The target was a TonB C-terminal domain-containing protein from Bacteroidales.

Target sequence: MVVEVLNVVEDNVNLEQQDILSSEDNLKSAQNLTYAPPVAIEEEEESEQQIFTVVEKMPEFPGGQAALLKFLATSIKYPVIAQENGIQGRVTVSFVVNKDGSVVDAEVVRGVDPSLDKEALRVVGIMPKWSPGEQRGKPVRVKYTVPVTFRLQ

Starting minibinder, 66 residues: QEEDIEEFFREYEEAYEEFRRLLAELIRRGKPEEAEYFYYLLMNNGFMDLEYLKYLIKEMRRALRR

Structure prediction before any mutation:
Amino acid sequence: MVVEVLNVVEDNVNLEQQDILSSEDNLKSAQNLTYAPPVAIEEEEESEQQIFTVVEKMPEFPGGQAALLKFLATSIKYPVIAQENGIQGRVTVSFVVNKDGSVVDAEVVRGVDPSLDKEALRVVGIMPKWSPGEQRGKPVRVKYTVPVTFRLQ
Amino acid sequence: QEEDIEEFFREYEEAYEEFRRLLAELIRRGKPEEAEYFYYLLMNNGFMDLEYLKYLIKEMRRALRR
């Protein structure tokens, strides 16, 4: 009955990562829960976990591409600190559209400033469900990338 | 003007639908890496740029003829 430190863990990467974990400290049941590796991207790519990047039918925001553009433009709330400091730019966010259309795993791929990055993640996080991507006529998980532009005028 | 904005979205939507159709065709023709490249170009260089999207469509059609 030993509990380990949460390994931190976004490390998904592979089994050896787990292997080399040699915690002699052992039982600190007060430690954080061991954080599971991030989504274990790796191995379990059977059909449930496989994530595509481009497929025969790409995911589609409700109402199409024009609706997506309008959603981004109307949902962004320019952070006051960024506005006061004249910080602008384009934050690139990726996320996964699941087989049921839900949006998960948003992350900033190319950031500009922590305040803008956080706002971009918030906006992606409030998206409605999309029409899922399809490959060979079957819904699949697709990683989608969207630039979120912050311009002051 | 409002008509110009509506016309832009209409044209953009039409072009984007063609872009999607060409991506699907590239994939069906066994060229998923080219489809991925065109998607990357649009999202990183030409998002909301109708003229660039039209340029990509032209290039994709050329790739399908090879």

All structures and outcomes here came from computational prediction, and none was measured in an experiment.

Under Q1S and N44E, predicted affinity for the target went up. Binder position 1 made no lasting contact either way. In helix 2, Asn44 had only grazed the target's Arg90, whereas Glu44 made a backbone hydrogen bond to it and a salt bridge with the target's Arg110. The binder's Phe47 also gained contact with target Val146. The new charge pair was the likeliest cause, though neither mutation was tested alone. This variant became the baseline.

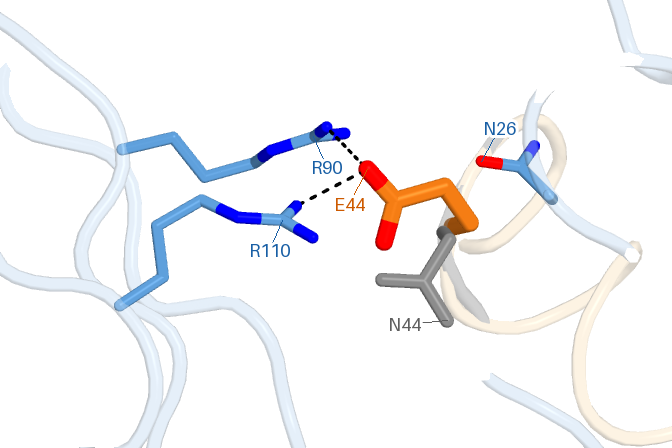
N44E near target Arg90 and Arg110, with the old side chain in gray, the new one in orange and target residues in blue. The close-ups each come from a single predicted structure, whose polar contacts are dashed; the text goes by what most predictions agree on, which may be fewer bonds.

Relative to the baseline, S1Y with Y12F seemed to disfavor complex formation in the model, and both were dropped. Binder position 1 still had no partner, and Phe12 in helix 1 lay against the target's Gln65 and Leu69 just as Tyr12 had. The contacts did not explain the loss.

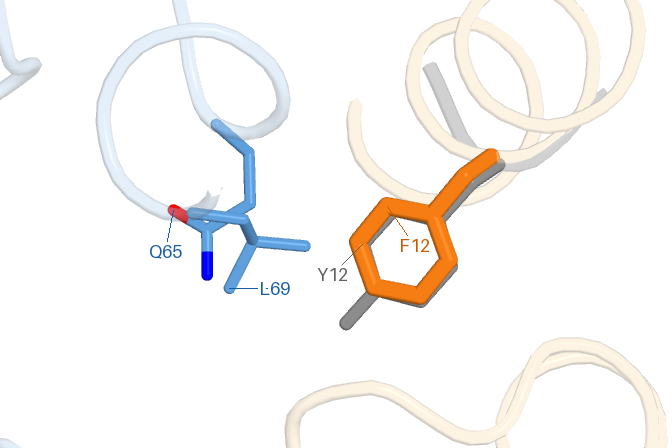
Y12F beside target Gln65 and Leu69.

Judged against the baseline, R20E with L23Y conferred greatly diminished predicted binding. In binder helix 1, Arg20 had formed a hydrogen bond to the backbone of target Met58 and a salt bridge with target Glu60, while Leu23 only brushed Met58. The variant could not be placed reliably on the target and was discarded. A glutamate facing Glu60 would probably turn attraction into repulsion, though the bulkier Tyr23 may have contributed.

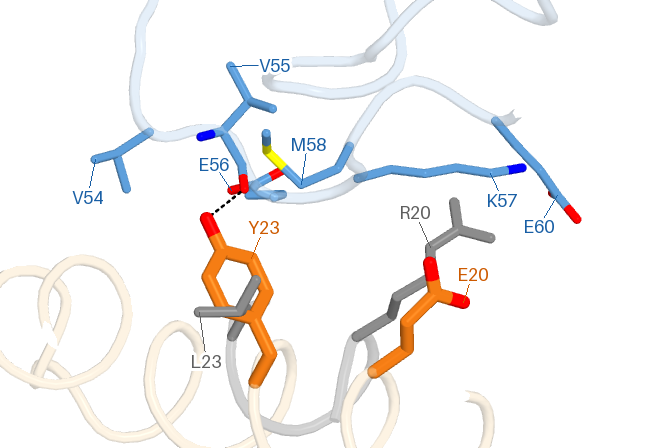
R20E and L23Y along the target stretch from Val54 to Met58, with Glu60.

Predicted affinity for the F9R and Y12K variant went down, so the baseline stayed. In binder helix 1, Phe9 had covered the target's Ala66, Leu69 and Lys70, and Tyr12 had rested on its Gln65 and Leu69. No dependable complex emerged. Two flexible, positive side chains were probably poor substitutes for rings over a largely nonpolar patch bordered by a lysine.

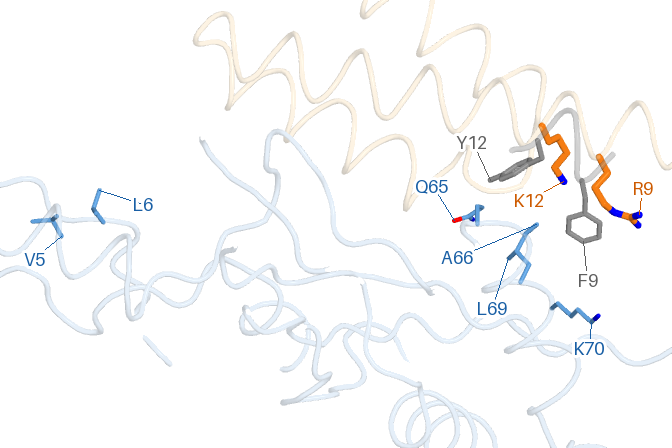
F9R and Y12K with target Gln65, Ala66, Leu69 and Lys70.

According to the structural model, F8L with Y16A decreased binding to the target. The binder's Phe8 had no regular target partner, but Tyr16, also in helix 1, had leaned on target Gln65 and hydrogen-bonded to target Tyr144. The variant's position was uncertain. Alanine may have been too small to cover Gln65, or Leu8 may have altered the binder's own packing. Neither was kept.

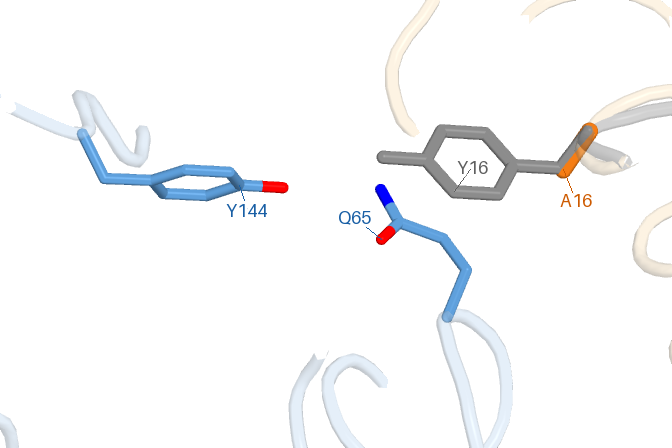
Y16A overlaid on the baseline complex, with target Gln65 and Tyr144.

Engineered into the baseline alone, the L23Y mutation loosened predicted binding and was rejected. The binder's Leu23 had made only glancing contact with target Met58, yet tyrosine left the model without a convincing complex, perhaps because the ring did not fit. The loss was smaller than with R20E included, suggesting that the charge reversal had carried its own cost.

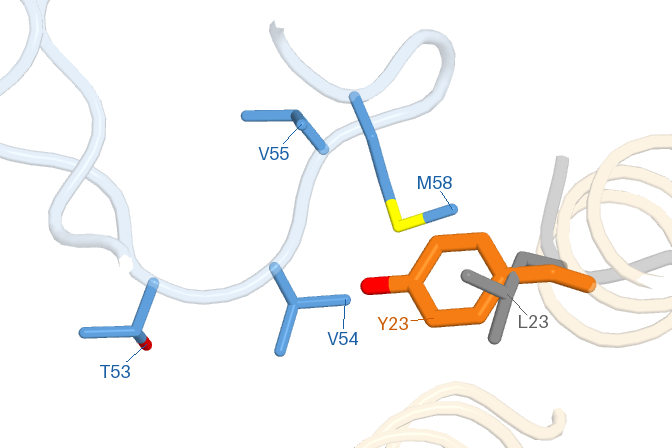
L23Y near target Thr53, Val54, Val55 and Met58.

Under Y37I, computed affinity for the target held steady. The binder shifted on the target, but neither side chain at this helix 2 position made a persistent contact, consistent with a site outside the interface. The baseline retained Tyr37.

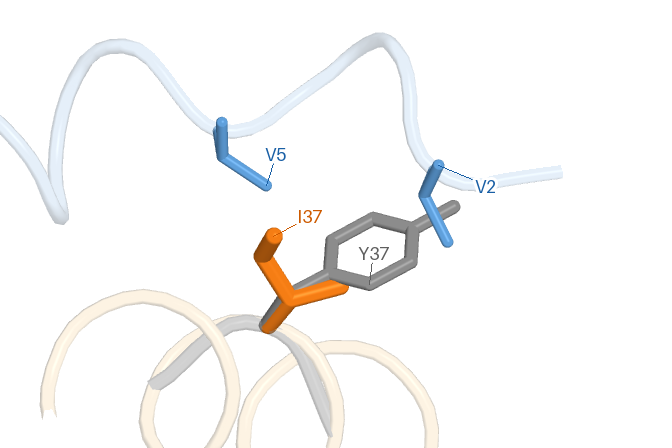
Y37I with target Val2 and Val5.

Relative to the baseline, F9Y was predicted to favor complex formation. The binder's Tyr9 met the same target residues as Phe9 had: Ala66, Leu69 and Lys70. The ring's packing was preserved, and its added hydroxyl may have suited the polar edge of the patch, though no new contact accounted for the gain. Tyr9 was carried forward.

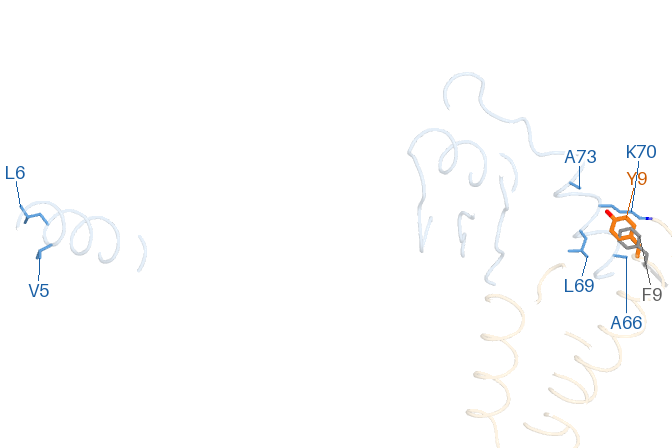
F9Y against target Ala66, Leu69 and Lys70.

Judged against the new baseline, E6D conferred essentially no change in modelled binding. Glu6 in binder helix 1 had formed a salt bridge with target Lys70, which the shorter aspartate lost. That bridge therefore appeared to contribute little. Glu6 stayed.

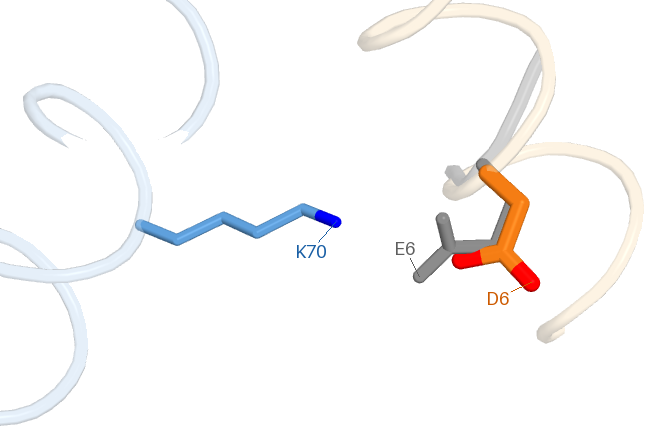
E6D beside target Lys70.

Predicted affinity for the F47Q and M48Y variant fell. Phe47, in a binder loop, had nestled among the target's Leu68, Leu69, Leu72, Val146 and Pro147, of which Gln47 reached only Leu69 and Pro147. Tyr48 kept the contact that Met48 had with Leu69 and added a hydrogen bond to its backbone. Elsewhere, binder Met43 gained packing with target Pro147, and binder Glu13 lost packing with target Ala66. Removing the ring from a hydrophobic pocket probably outweighed the gains, and the pair was set aside.

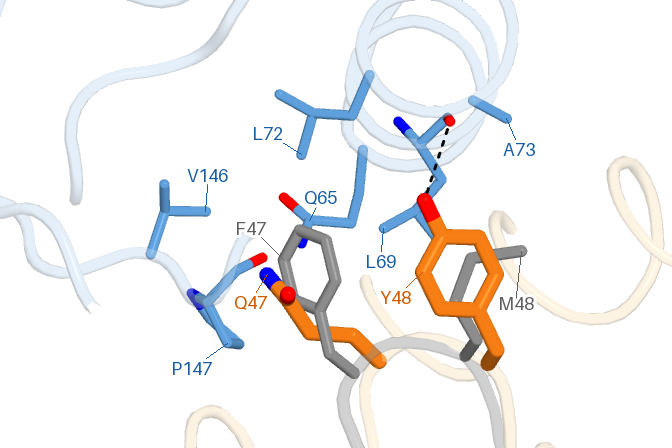
F47Q and M48Y with target Leu69, Leu72, Val146 and Pro147.

According to the model, Y16N with I27R sharply decreased binding. In binder helix 1, Tyr16 had engaged target Gln65 and Tyr144, and Ile27 had lain along target Val54, Val55 and Glu56. No trustworthy arrangement was found for the variant. Asparagine may have covered too little surface, and arginine may have been ill suited to the two valines, but their effects could not be separated. The baseline stood.

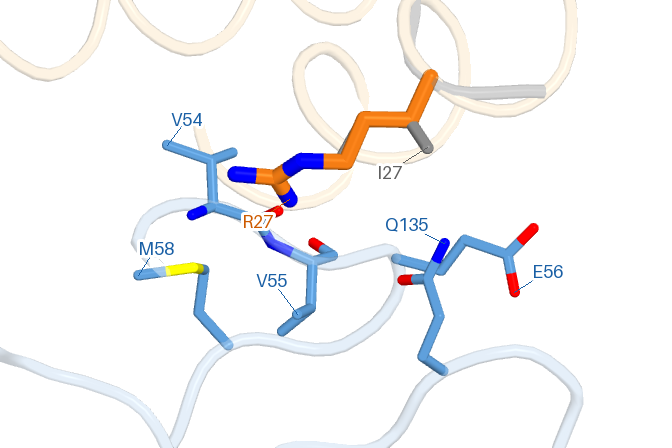
I27R overlaid on the baseline complex, with target Val54, Val55 and Glu56.

Engineered into the baseline, the E44R mutation loosened computed binding. In that baseline, the binder's Glu44 had made a backbone hydrogen bond to target Arg90. Arg44 lost it and brought a positive charge close to target Arg110. Repulsion was a plausible reason, in line with the earlier gain when glutamate arrived here. Glu44 was retained.

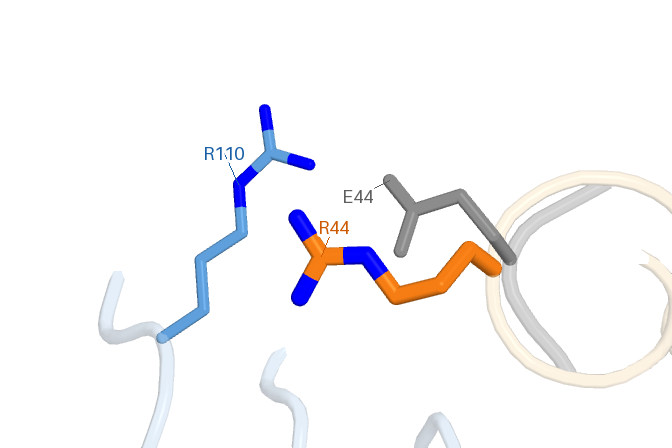
E44R near target Arg110.

Under Y16H and I27V, predicted affinity rose. The binder's His16 still lay against target Gln65 but lacked the hydrogen bond to target Tyr144, and Val27 kept target Val55 and Glu56 while giving up Val54. Binder residues Arg20, Leu23 and Tyr39 gained packing with target Glu60, Met58 and Tyr144, respectively, while Tyr39 lost target Val54 and Phe47 lost target Val146. Neither mutation could be credited alone, but a ring at position 16 seemed to matter more than the tyrosine's hydrogen bond. Both entered the baseline.

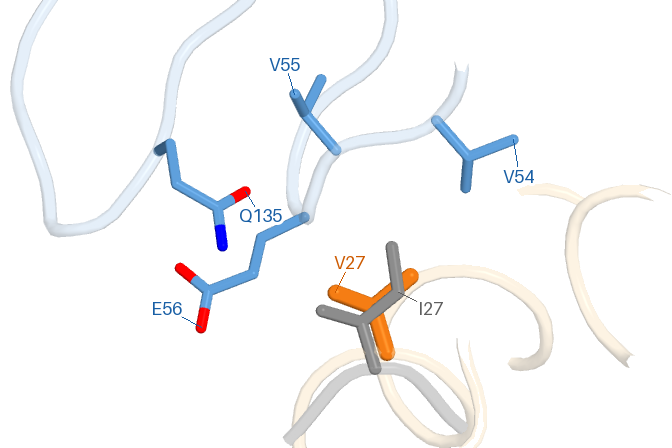
I27V beside target Val54, Val55 and Glu56.

Relative to that baseline, L23P with F47N was predicted to strongly disfavor complex formation. The binder's Leu23 had rested on target Met58, and Phe47 on target Leu68, Leu69, Leu72 and Pro147. The model could not settle on a complex. Proline probably distorted helix 1, while a small, polar asparagine would fill the hydrophobic pocket poorly. Both were discarded.

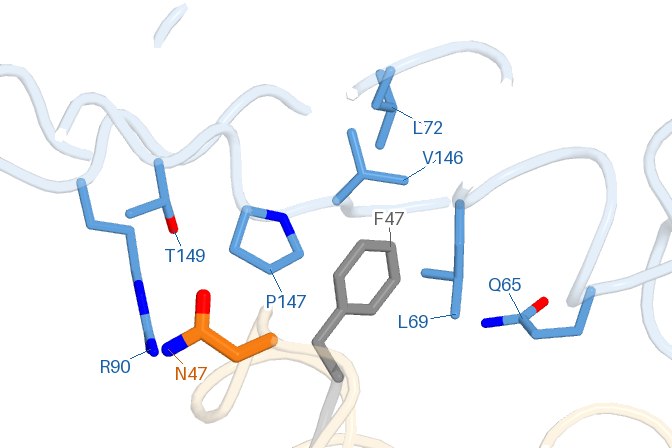
F47N overlaid on the baseline complex, with target Leu69, Leu72, Val146 and Pro147.

Judged against the baseline, E6R with A35L conferred much weaker predicted binding and was not adopted. The binder's Glu6 had paired with target Lys70, and Ala35 in helix 2 had just reached target Val54. The variant's contacts could not be assigned reliably. Since E6D had shed the salt bridge at no evident cost, repulsion between Arg6 and Lys70 or crowding by Leu35 seemed likelier explanations.

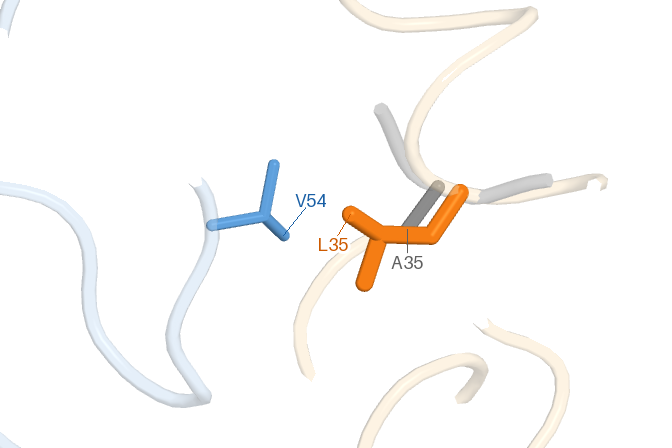
A35L overlaid on the baseline complex, with target Val54.

Predicted affinity for the Y39Q variant went up. Tyr39 in binder helix 2 had touched the target's Met58 and Tyr144 and hydrogen-bonded to the backbone of its Thr145. Gln39 kept only the Met58 contact, so the contacts offered no clear reason for the improvement. Gln39 joined the baseline.

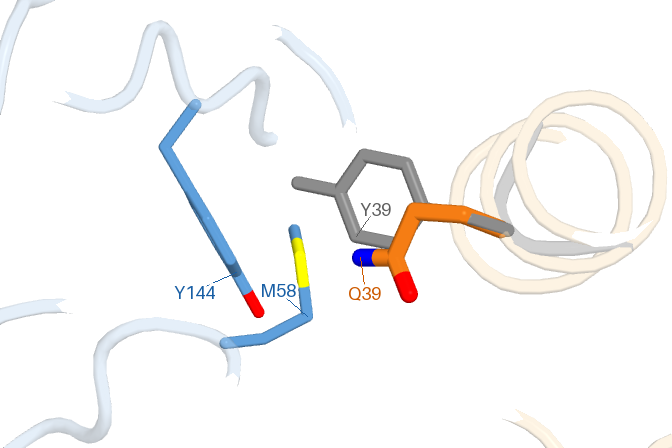
Y39Q with target Met58 and Tyr144.

According to the structural model, E17Q with M48G increased binding. Glu17 in binder helix 1 had sat near the similarly charged target Glu60, whereas Gln17 hydrogen-bonded to it. In the binder loop, Gly48 kept only a trace of the contact between Met48 and target Leu69. The binder shifted, its Met43 trading target Tyr144 for Val146 and its Phe47 gaining target Gln65. Relief of repulsion was a reasonable explanation, although glycine may also have let the loop settle differently. Both were kept.

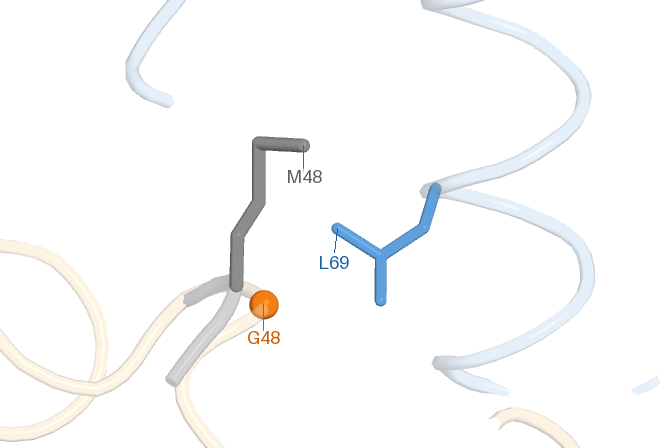
M48G beside target Leu69.

The best design overall combined Q1S, F9Y, Y16H, E17Q, I27V, Y39Q, N44E and M48G. It was predicted to bind far better than the starting design, with a confidently modelled interface.

Final sequence: SEEDIEEFYREYEEAHQEFRRLLAELVRRGKPEEAEYFQYLLMENGFGDLEYLKYLIKEMRRALRR

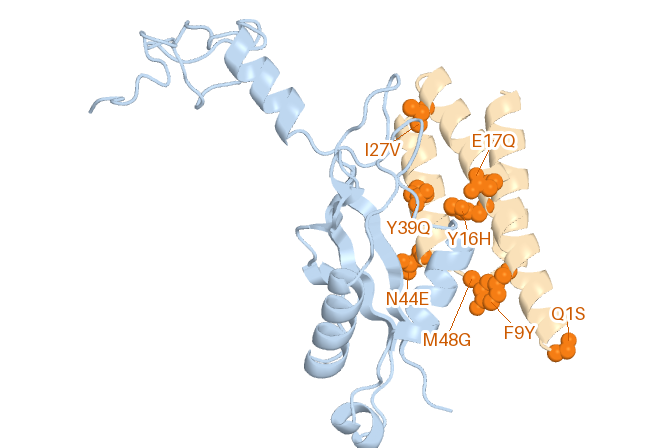
The whole final complex, with the target in pale blue, the binder in pale orange and side chains that differ from the start as orange spheres.

The predictions favored a binder with Phe47 in the hydrophobic pocket formed by target Leu68, Leu69, Leu72, Val146 and Pro147, and with rings at positions 9, 12 and 16 along the target helix bearing Gln65 and Leu69. Tyrosine did best at 9 and appeared preferable at 12, while histidine served at 16. Against the target loop from Val54 to Met58, they favored moderately sized binder side chains: leucine at 23, valine or isoleucine at 27 and glutamine at 39. Complementary polar groups completed the interface, with binder Arg20 and Gln17 facing target Glu60, and binder Glu44 facing target Arg90 and Arg110. The clearest things to avoid were tyrosine at 23 and arginine at 44. Paired mutations also argued against an acid at 20, proline within helix 1, polar replacements for Phe47, and small or positively charged replacements for the helix 1 rings.